Redesigning a minibinder against GspJ

The target is GspJ, a type II secretion system protein from Pseudomonas.

Target sequence: AAKAFLRSSISQALPLDTSAEDDANSGFFEGSAQQLQFVATLPGELGGGIQVHTLGLKGPEGHRSLQVSFAQVQSAANGISLTPWGEPQVLLQNVESLTFSYRGLNPKGKPTGWIAEWPWPNRLPRAVRIDLQVKGTVKWVPEVVALRLDLSGGAGGE

Starting minibinder: SMTDNLINQNLPILNELAQAGDKSRELITKFFMYYLERKRKLKRGEPETEENKVFTEETVREFEAIGRKIGIENTPLFKEFIRLVRELARQ

Here is the predicted structure of the unmutated complex.
């Protein structure tokens, strides 16, 4: 269930910029080693619509879980506003460690390899890698999720 | 920009279409594929000519065909979506 949701949601990341107009770091895909934020549609059974997804570990020390939270994308006078939607959802409990990595093309069109932070929030990576260890279990095989719209990052841009 | 304003003005249509079913979500994904390509070309300062436009009459027909295939061609929501695509094609 958790792997299926991660694969489905991340692969459908959309290039819809939800930042304020004056934000120098505006974009639609923000990835660090510990947190991933992107825009995607939700399945209808989860309420549907275009939502900002934020993935990361939450909870008290020793009892952390992989969670996703949502913010609904809405029109506003200054562009787009984000409204928290529902409660954060627990995807996986008892997570000891979580690392995101990103692979794609840099602005010059050259491959990046796997990097711990995606430095270009106005570009989509080609893939996201999720390394996760659940407490007391067999090591979780890393999940590699290809993005459907990676072609939108095109060579020679910027 | 004009394109960003048009998207912002039509977010309710895009949201409602994204809520209508999983096949309508595919329309949204494909729409944003073209939108991003156009946004990148404009940011690079490329003038839009008939030969290099991203949104064209062919793009409109492509979305119309998808609407027929998934059975929403005659709905008011889909007609509003097609109006948006046509407006982008006329820019």
């Amino acid at each position: 269930a958790a792997k299926a949701f991660l694969r489905s949601s991340i692969s459908q990341a959309l290039p819809l910029d939800t930042s304020a107009e004056d934000d120098a770091n505006s974009g639609f895909f923000e990835g660090s080693a510990q947190q991933l934020q992107f825009v995607a549609t939700l399945p209808g059974e989860l309420g549907g619509g275009i939502q900002v997804h934020t993935l990361g570990l939450k909870g008290p020390e020793g009892h952390r879980s992989l969670q996703v939270s949502f913010a609904q994308v809405q029109s506003a006078a200054n562009g787009i506003s984000l409204t928290p939607w529902g409660e954060p959802q627990v995807l996986l409990q008892n997570v000891e460690s979580l690392t995101f990595s990103y692979r794609g093309l840099n602005p010059k069109g050259k491959p990046t390899g796997w990097i711990a932070e995606w430095p270009w929030p106005n570009r989509l990576p080609r893939a996201v890698r999720i390394d996760l260890q659940v407490k007391g279990t067999v090591k979780w095989v890393p999940e590699v999720v290809a993005l459907r719209l990676d072609l939108s990052g095109g060579a020679g841009g910027e | 920009s004009m394109t960003d304003n048009l998207i912002n003005q039509n977010l309710p249509i895009l949201n409602e279409l994204a809520q209508a079913g999983d096949k309508s979500r595919e329309l949204i994904t494909k729409f944003f594929m073209y939108y991003l390509e156009r946004k990148r070309k404009l940011k690079r300062g490329e003038p839009e000519t008939e030969e290099n436009k991203v949104f064209t009459e062919e793009t409109v027909r492509e979305f119309e065909a998808i609407g027929r295939k998934i059975g929403i061609e005659n709905t008011p929501l889909f007609k509003e979506f097609i109006r948006l695509v046509r407006e982008l094609a006329r820019q």

None of these binders was made or tested, and all structures and outcomes are predictions.

Problem: What does Asn15Gly/Arg25Ala do to the starting design? Binder Asn15 hydrogen bonds to the backbone of target Ile50 and Val73. Binder Arg25 hydrogen bonds to target Gln12 and Thr41 and lies against Pro43.

Solution: Predicted binding is sharply reduced, with no reliable bound arrangement. Neither new side chain can supply those bonds, a likely cause, though this trial cannot divide the blame.

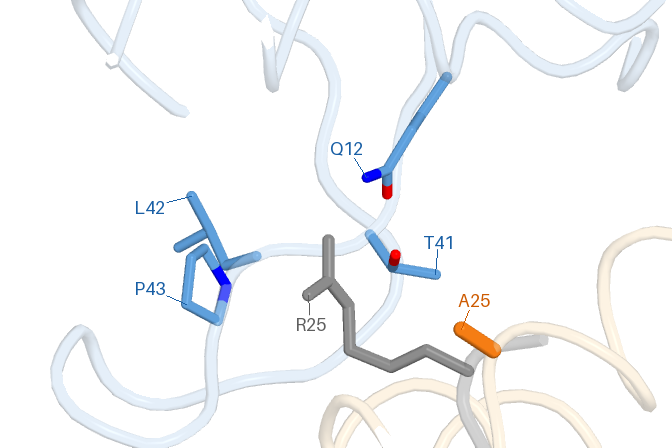
Arg25Ala overlaid on the earlier pose near target Gln12, Thr41 and Pro43, with the old side chain gray, the new one orange and target residues blue. Only one of the repeated predictions is pictured each time, with dashes for its possible hydrogen bonds; some don't hold up in repeat predictions, and the text doesn't count them.

Problem: How does Asn15Tyr fare, replacing the amide that bonds to the backbone of target Ile50 and Val73?

Solution: It is predicted to be strongly deleterious, and the binder finds no convincing placement. A bulky ring probably cannot reproduce the short amide's fit against the target's strands.

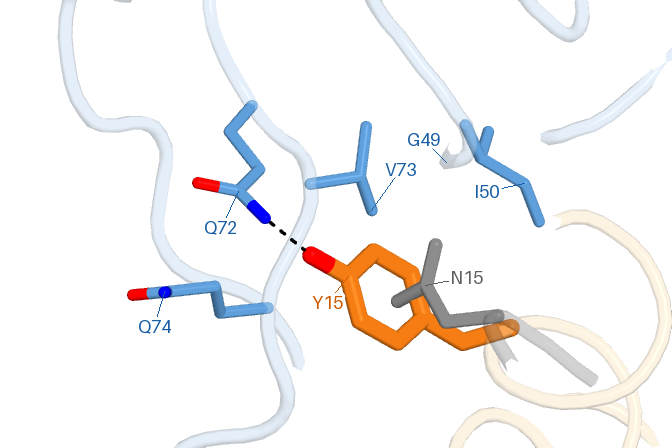
Asn15Tyr beside target Ile50, Gln72 and Val73.

Problem: Binder Leu14 only grazes target Ile50. What follows from Leu14Glu?

Solution: Affinity is expected to fall steeply, and the docking becomes uncertain. So faint a contact hardly explains this, though a charge may be costly beside hydrophobic Ile50.

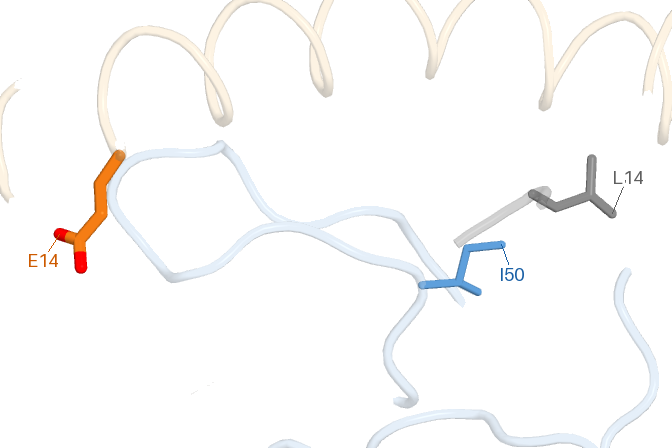
Leu14Glu overlaid on the earlier pose near target Ile50.

Problem: Binder Thr29, in the second helix, rests on target Leu149. What does Thr29Asn do?

Solution: It is predicted to be neutral and is not kept. Asn29 hydrogen bonds to target Gln12 and Thr41, while binder Leu36 picks up Leu149. Binder Asn15 loses its bond to target Val73, so gains and losses may cancel.

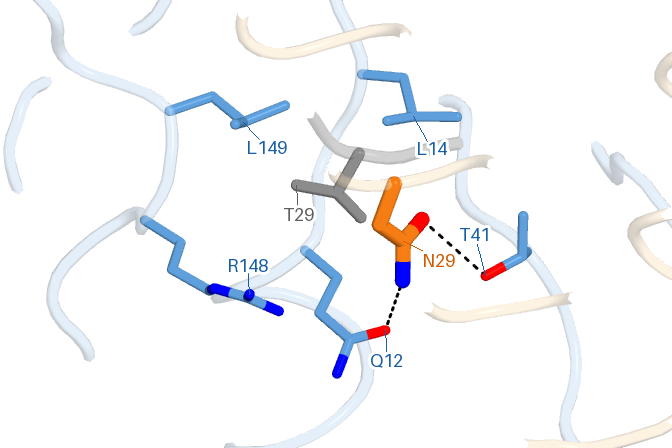
Thr29Asn among target Gln12, Thr41 and Leu149.

Problem: Binder Phe32 lies against target Leu14, Pro15 and Leu16. What is the effect of Phe32Glu?

Solution: It is predicted to impair binding severely, leaving no dependable model of the complex. A carboxylate is presumably a poor cover for this nonpolar loop.

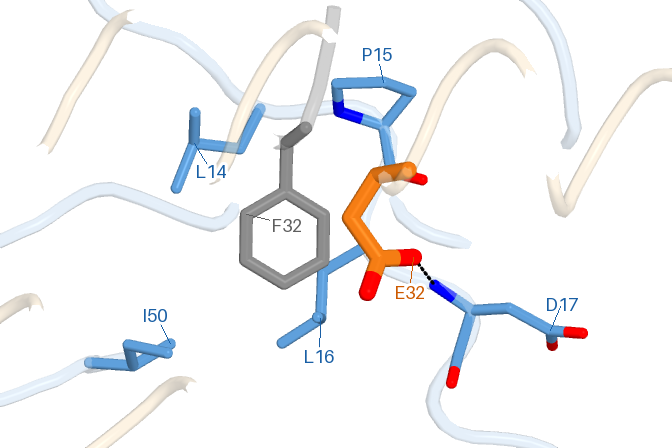
Phe32Glu beside target Leu14, Pro15 and Leu16.

Problem: Binder Leu11 nestles among target Val73, Gln74, Ser75 and Ile80. How does Leu11Lys fare?

Solution: Predicted binding is reduced, so the starting design stands. Lys11 still touches target Ile80 but turns toward Leu16 and the backbone of Asp17. The binder shifts, and its Asn8 and Arg25 lose bonds to the target. The site seems to prefer a branched hydrocarbon to a charged tip.

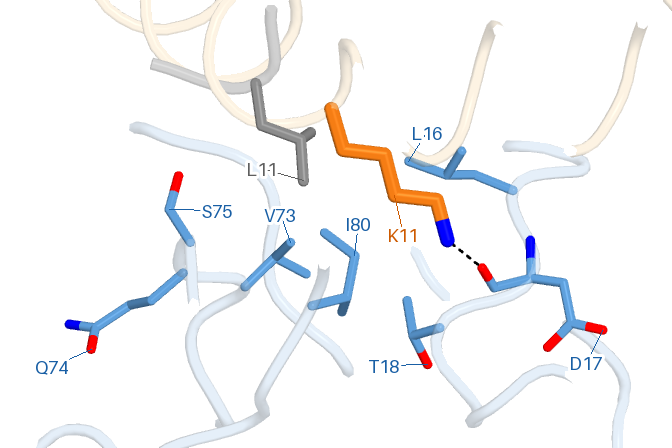
Leu11Lys near target Leu16, Asp17, Val73 and Ile80.

Problem: Binder Asn8 touches target Gly79 and bonds through its backbone to Ser75. What does Asn8Leu do?

Solution: It is expected to enhance affinity, and this variant becomes the working design. Leu8 retains both interactions and reaches target Ile80, while binder Ser1 bonds to target Asp17. A backbone bond does not need the amide, so leucine probably adds nonpolar contact at little cost.

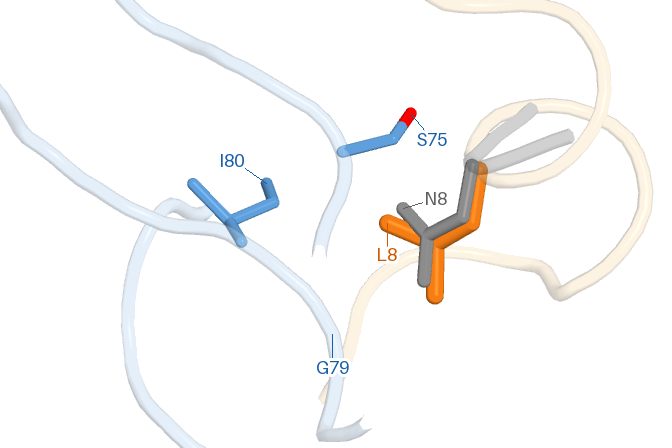
Asn8Leu beside target Ser75, Gly79 and Ile80.

Problem: What comes of Thr29Trp/Arg40Thr? In the working design, binder Thr29 contacts target Leu149, and binder Arg40 hydrogen bonds to the backbone of target Gly154.

Solution: Predicted binding is essentially unchanged, and the pair is set aside. Trp29 spans target Arg148 and Leu149, Thr40 merely brushes Leu151, and binder Ala18 leaves target Thr41. Each replacement may matter little, or they may offset each other.

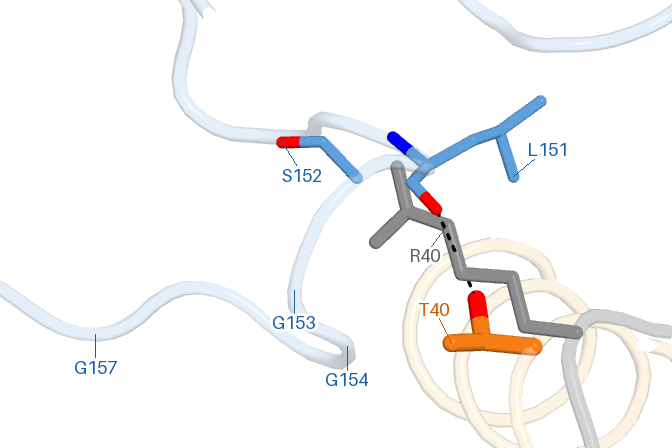
Arg40Thr near target Leu151 and Gly154.

Problem: Binder Met33 also leans on target Leu149. What happens with Met33Lys?

Solution: The replacement is predicted to be neutral and is dropped. Lys33 maintains the contact, plausibly because its hydrocarbon stem can stand in for methionine. Binder Ser1 loses its bond to target Asp17.

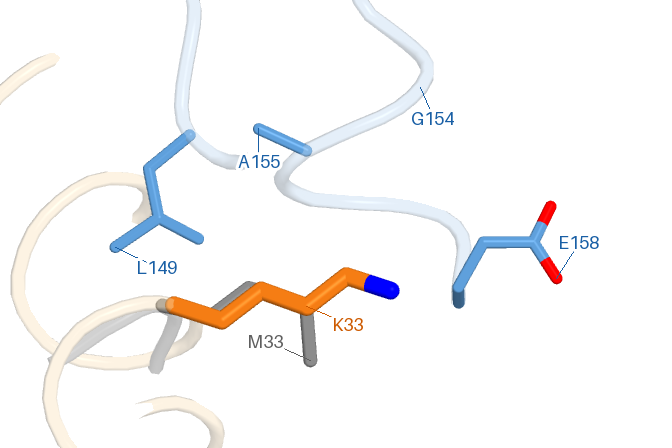
Met33Lys near target Leu149, Ala155 and Glu158.

Problem: Neither binder Asn10 nor Lys39 touches the target consistently. What does Asn10Ala/Lys39Gln do?

Solution: The pair is predicted to be beneficial and joins the working design. Neither new residue makes steady contact, but binder Ile7 meets target Leu16, binder Leu36 meets target Phe28, and binder Asp22 bonds to the backbone of target Gly44. Other contacts fade, including binder Leu8 with target Ile80. The effect looks indirect, perhaps through alanine's preference for helices, and neither replacement can be credited alone.

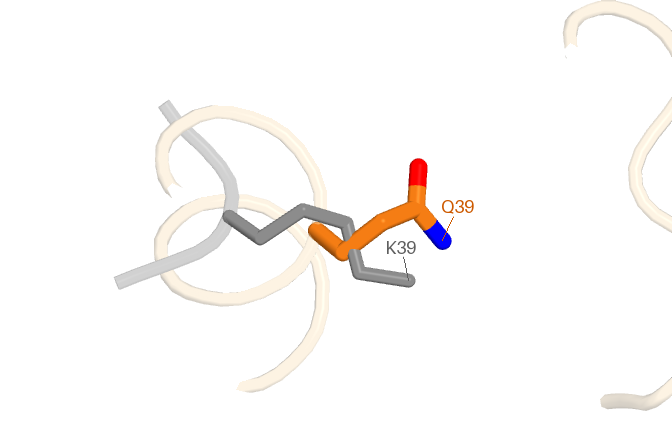
Lys39Gln, with no target residue close enough to draw.

Problem: Binder Val85, in the fourth helix, has no lasting target contact. What is the effect of Val85Thr?

Solution: No real change in affinity is expected, and valine stays. Threonine is similar in shape and likewise makes no steady contact.

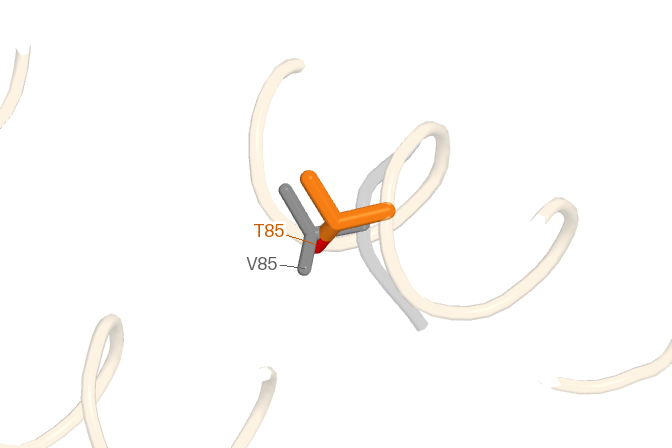
Val85Thr, with no target residue nearby to show.

Problem: Binder Met2 just brushes target Glu21. How does Met2Tyr fare?

Solution: Predicted binding stays about the same, so methionine is retained. Tyr2 finds no regular partner, suggesting that this position contributes little.

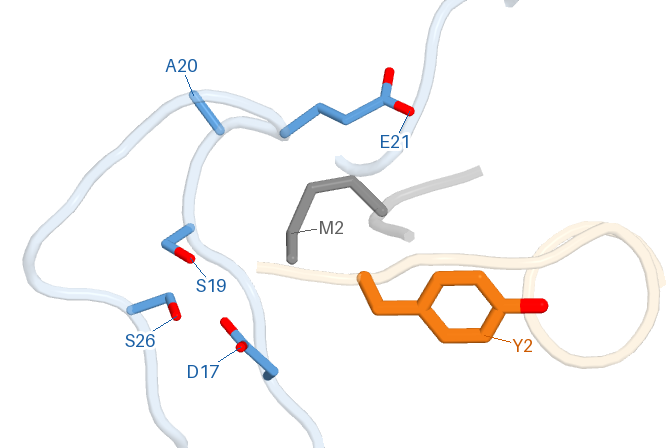
Met2Tyr near target Asp17 and Glu21.

Problem: Binder Leu8 now lies against target Ser75 and Gly79, with its backbone bonded to Ser75. What does the reversal Leu8Asn do?

Solution: It is predicted to impair binding, and leucine remains. Asn8 keeps the backbone bond but loses the packing. This agrees with the earlier trial here and suggests that leucine's value lies in nonpolar contact.

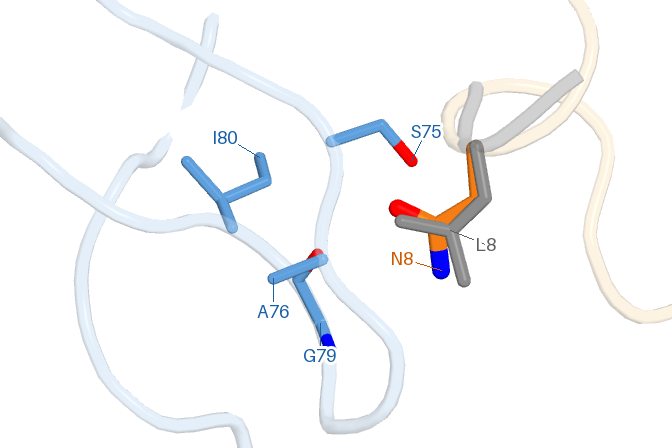
Leu8Asn beside target Ser75, Gly79 and Ile80.

Problem: Binder Tyr35 makes only glancing contact with target Pro15. What follows from Tyr35Arg?

Solution: Predicted binding is improved, and the working design takes on Arg35. It hydrogen bonds to the backbone of target Asp17, while binder Arg40 bonds to that of target Asn122 and several packing contacts rearrange. Arginine's reach and hydrogen bond donors probably suit this acidic loop.

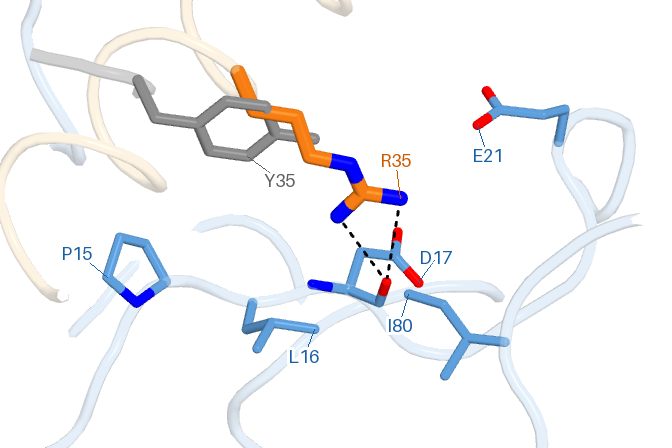
Tyr35Arg near target Pro15, Asp17 and Glu21.

Problem: Binder Gln19 sits against target Gly48. What does Gln19Ser do?

Solution: It is predicted to improve binding and is carried forward. Ser19 still touches target Gly48 and adds a hydrogen bond to the backbone of Gly49. Glycines leave their backbone exposed, which likely suits a short side chain bearing a hydroxyl.

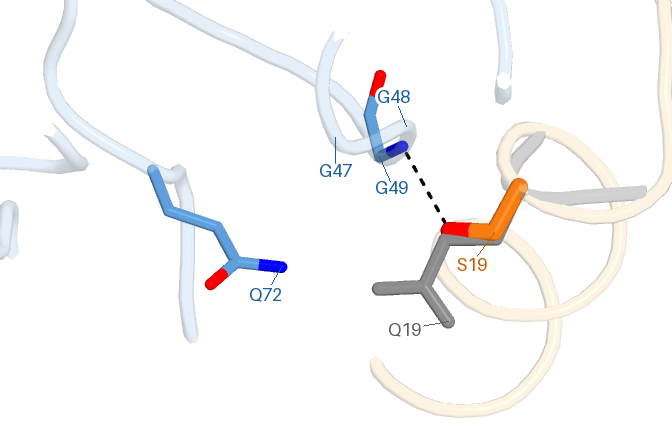
Gln19Ser beside target Gly47, Gly48 and Gly49.

Problem: What is the effect of Ala18Asp/Phe32Ser? Binder Ala18 fits against target Thr41 and Gly49, and binder Phe32 now rests on target Leu16.

Solution: The pair is predicted to be strongly deleterious and is discarded. Asp18 bonds to the backbone of target Gly49, but binder Ser19 loses its bond there. Ser32 touches target Pro15 instead of Leu16, and the binder shifts, pulling its Leu11 off target Val73 and Ser75. Losing the ring may hurt, as it seemed to with Phe32Glu, but so may crowding a charge into position 18.

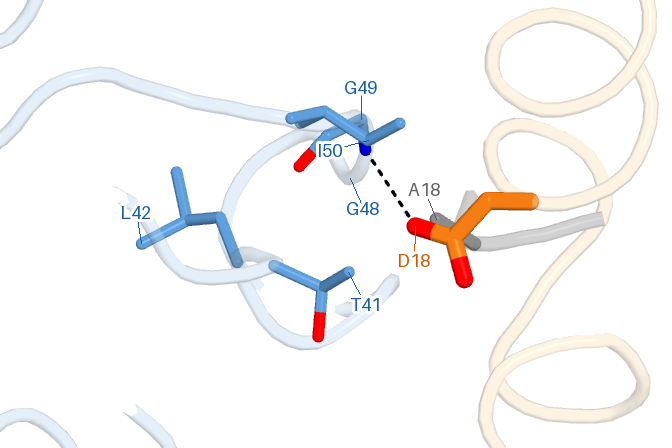
Ala18Asp among target Thr41, Gly49 and Ile50.

The best design overall carries Asn8Leu/Asn10Ala/Gln19Ser/Tyr35Arg/Lys39Gln. Its predicted binding is greatly improved over the start, and its interface is modelled with confidence.

Final sequence: SMTDNLILQALPILNELASAGDKSRELITKFFMYRLERQRKLKRGEPETEENKVFTEETVREFEAIGRKIGIENTPLFKEFIRLVRELARQ

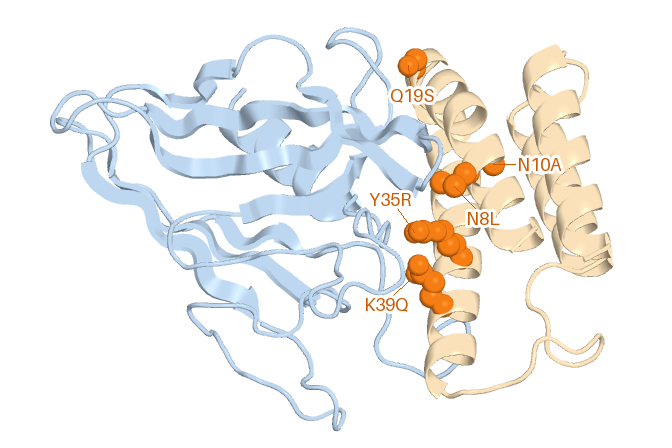
The final complex, with the target pale blue, the binder pale orange and side chains that differ from the start as orange spheres.

The predictions favor a binder that pairs nonpolar packing with hydrogen bonds to the target's backbone. On the first helix, they favor leucines at 8 and 11 against the target stretch from Val73 to Ile80, a compact amide at 15 for the backbone of target Ile50 and Val73, and serine at 19 for target Gly49. On the second, they favor phenylalanine at 32 over target Leu16 and arginine at 35 reaching target Asp17.

Binder Ala18 and Arg25 look worth keeping, although each was only replaced as part of a pair. Binder positions 2, 29, 33 and 85 tolerate the replacements tried. The predictions argue against lysine at 11, glutamate at 14 or 32, and a bulky ring at 15.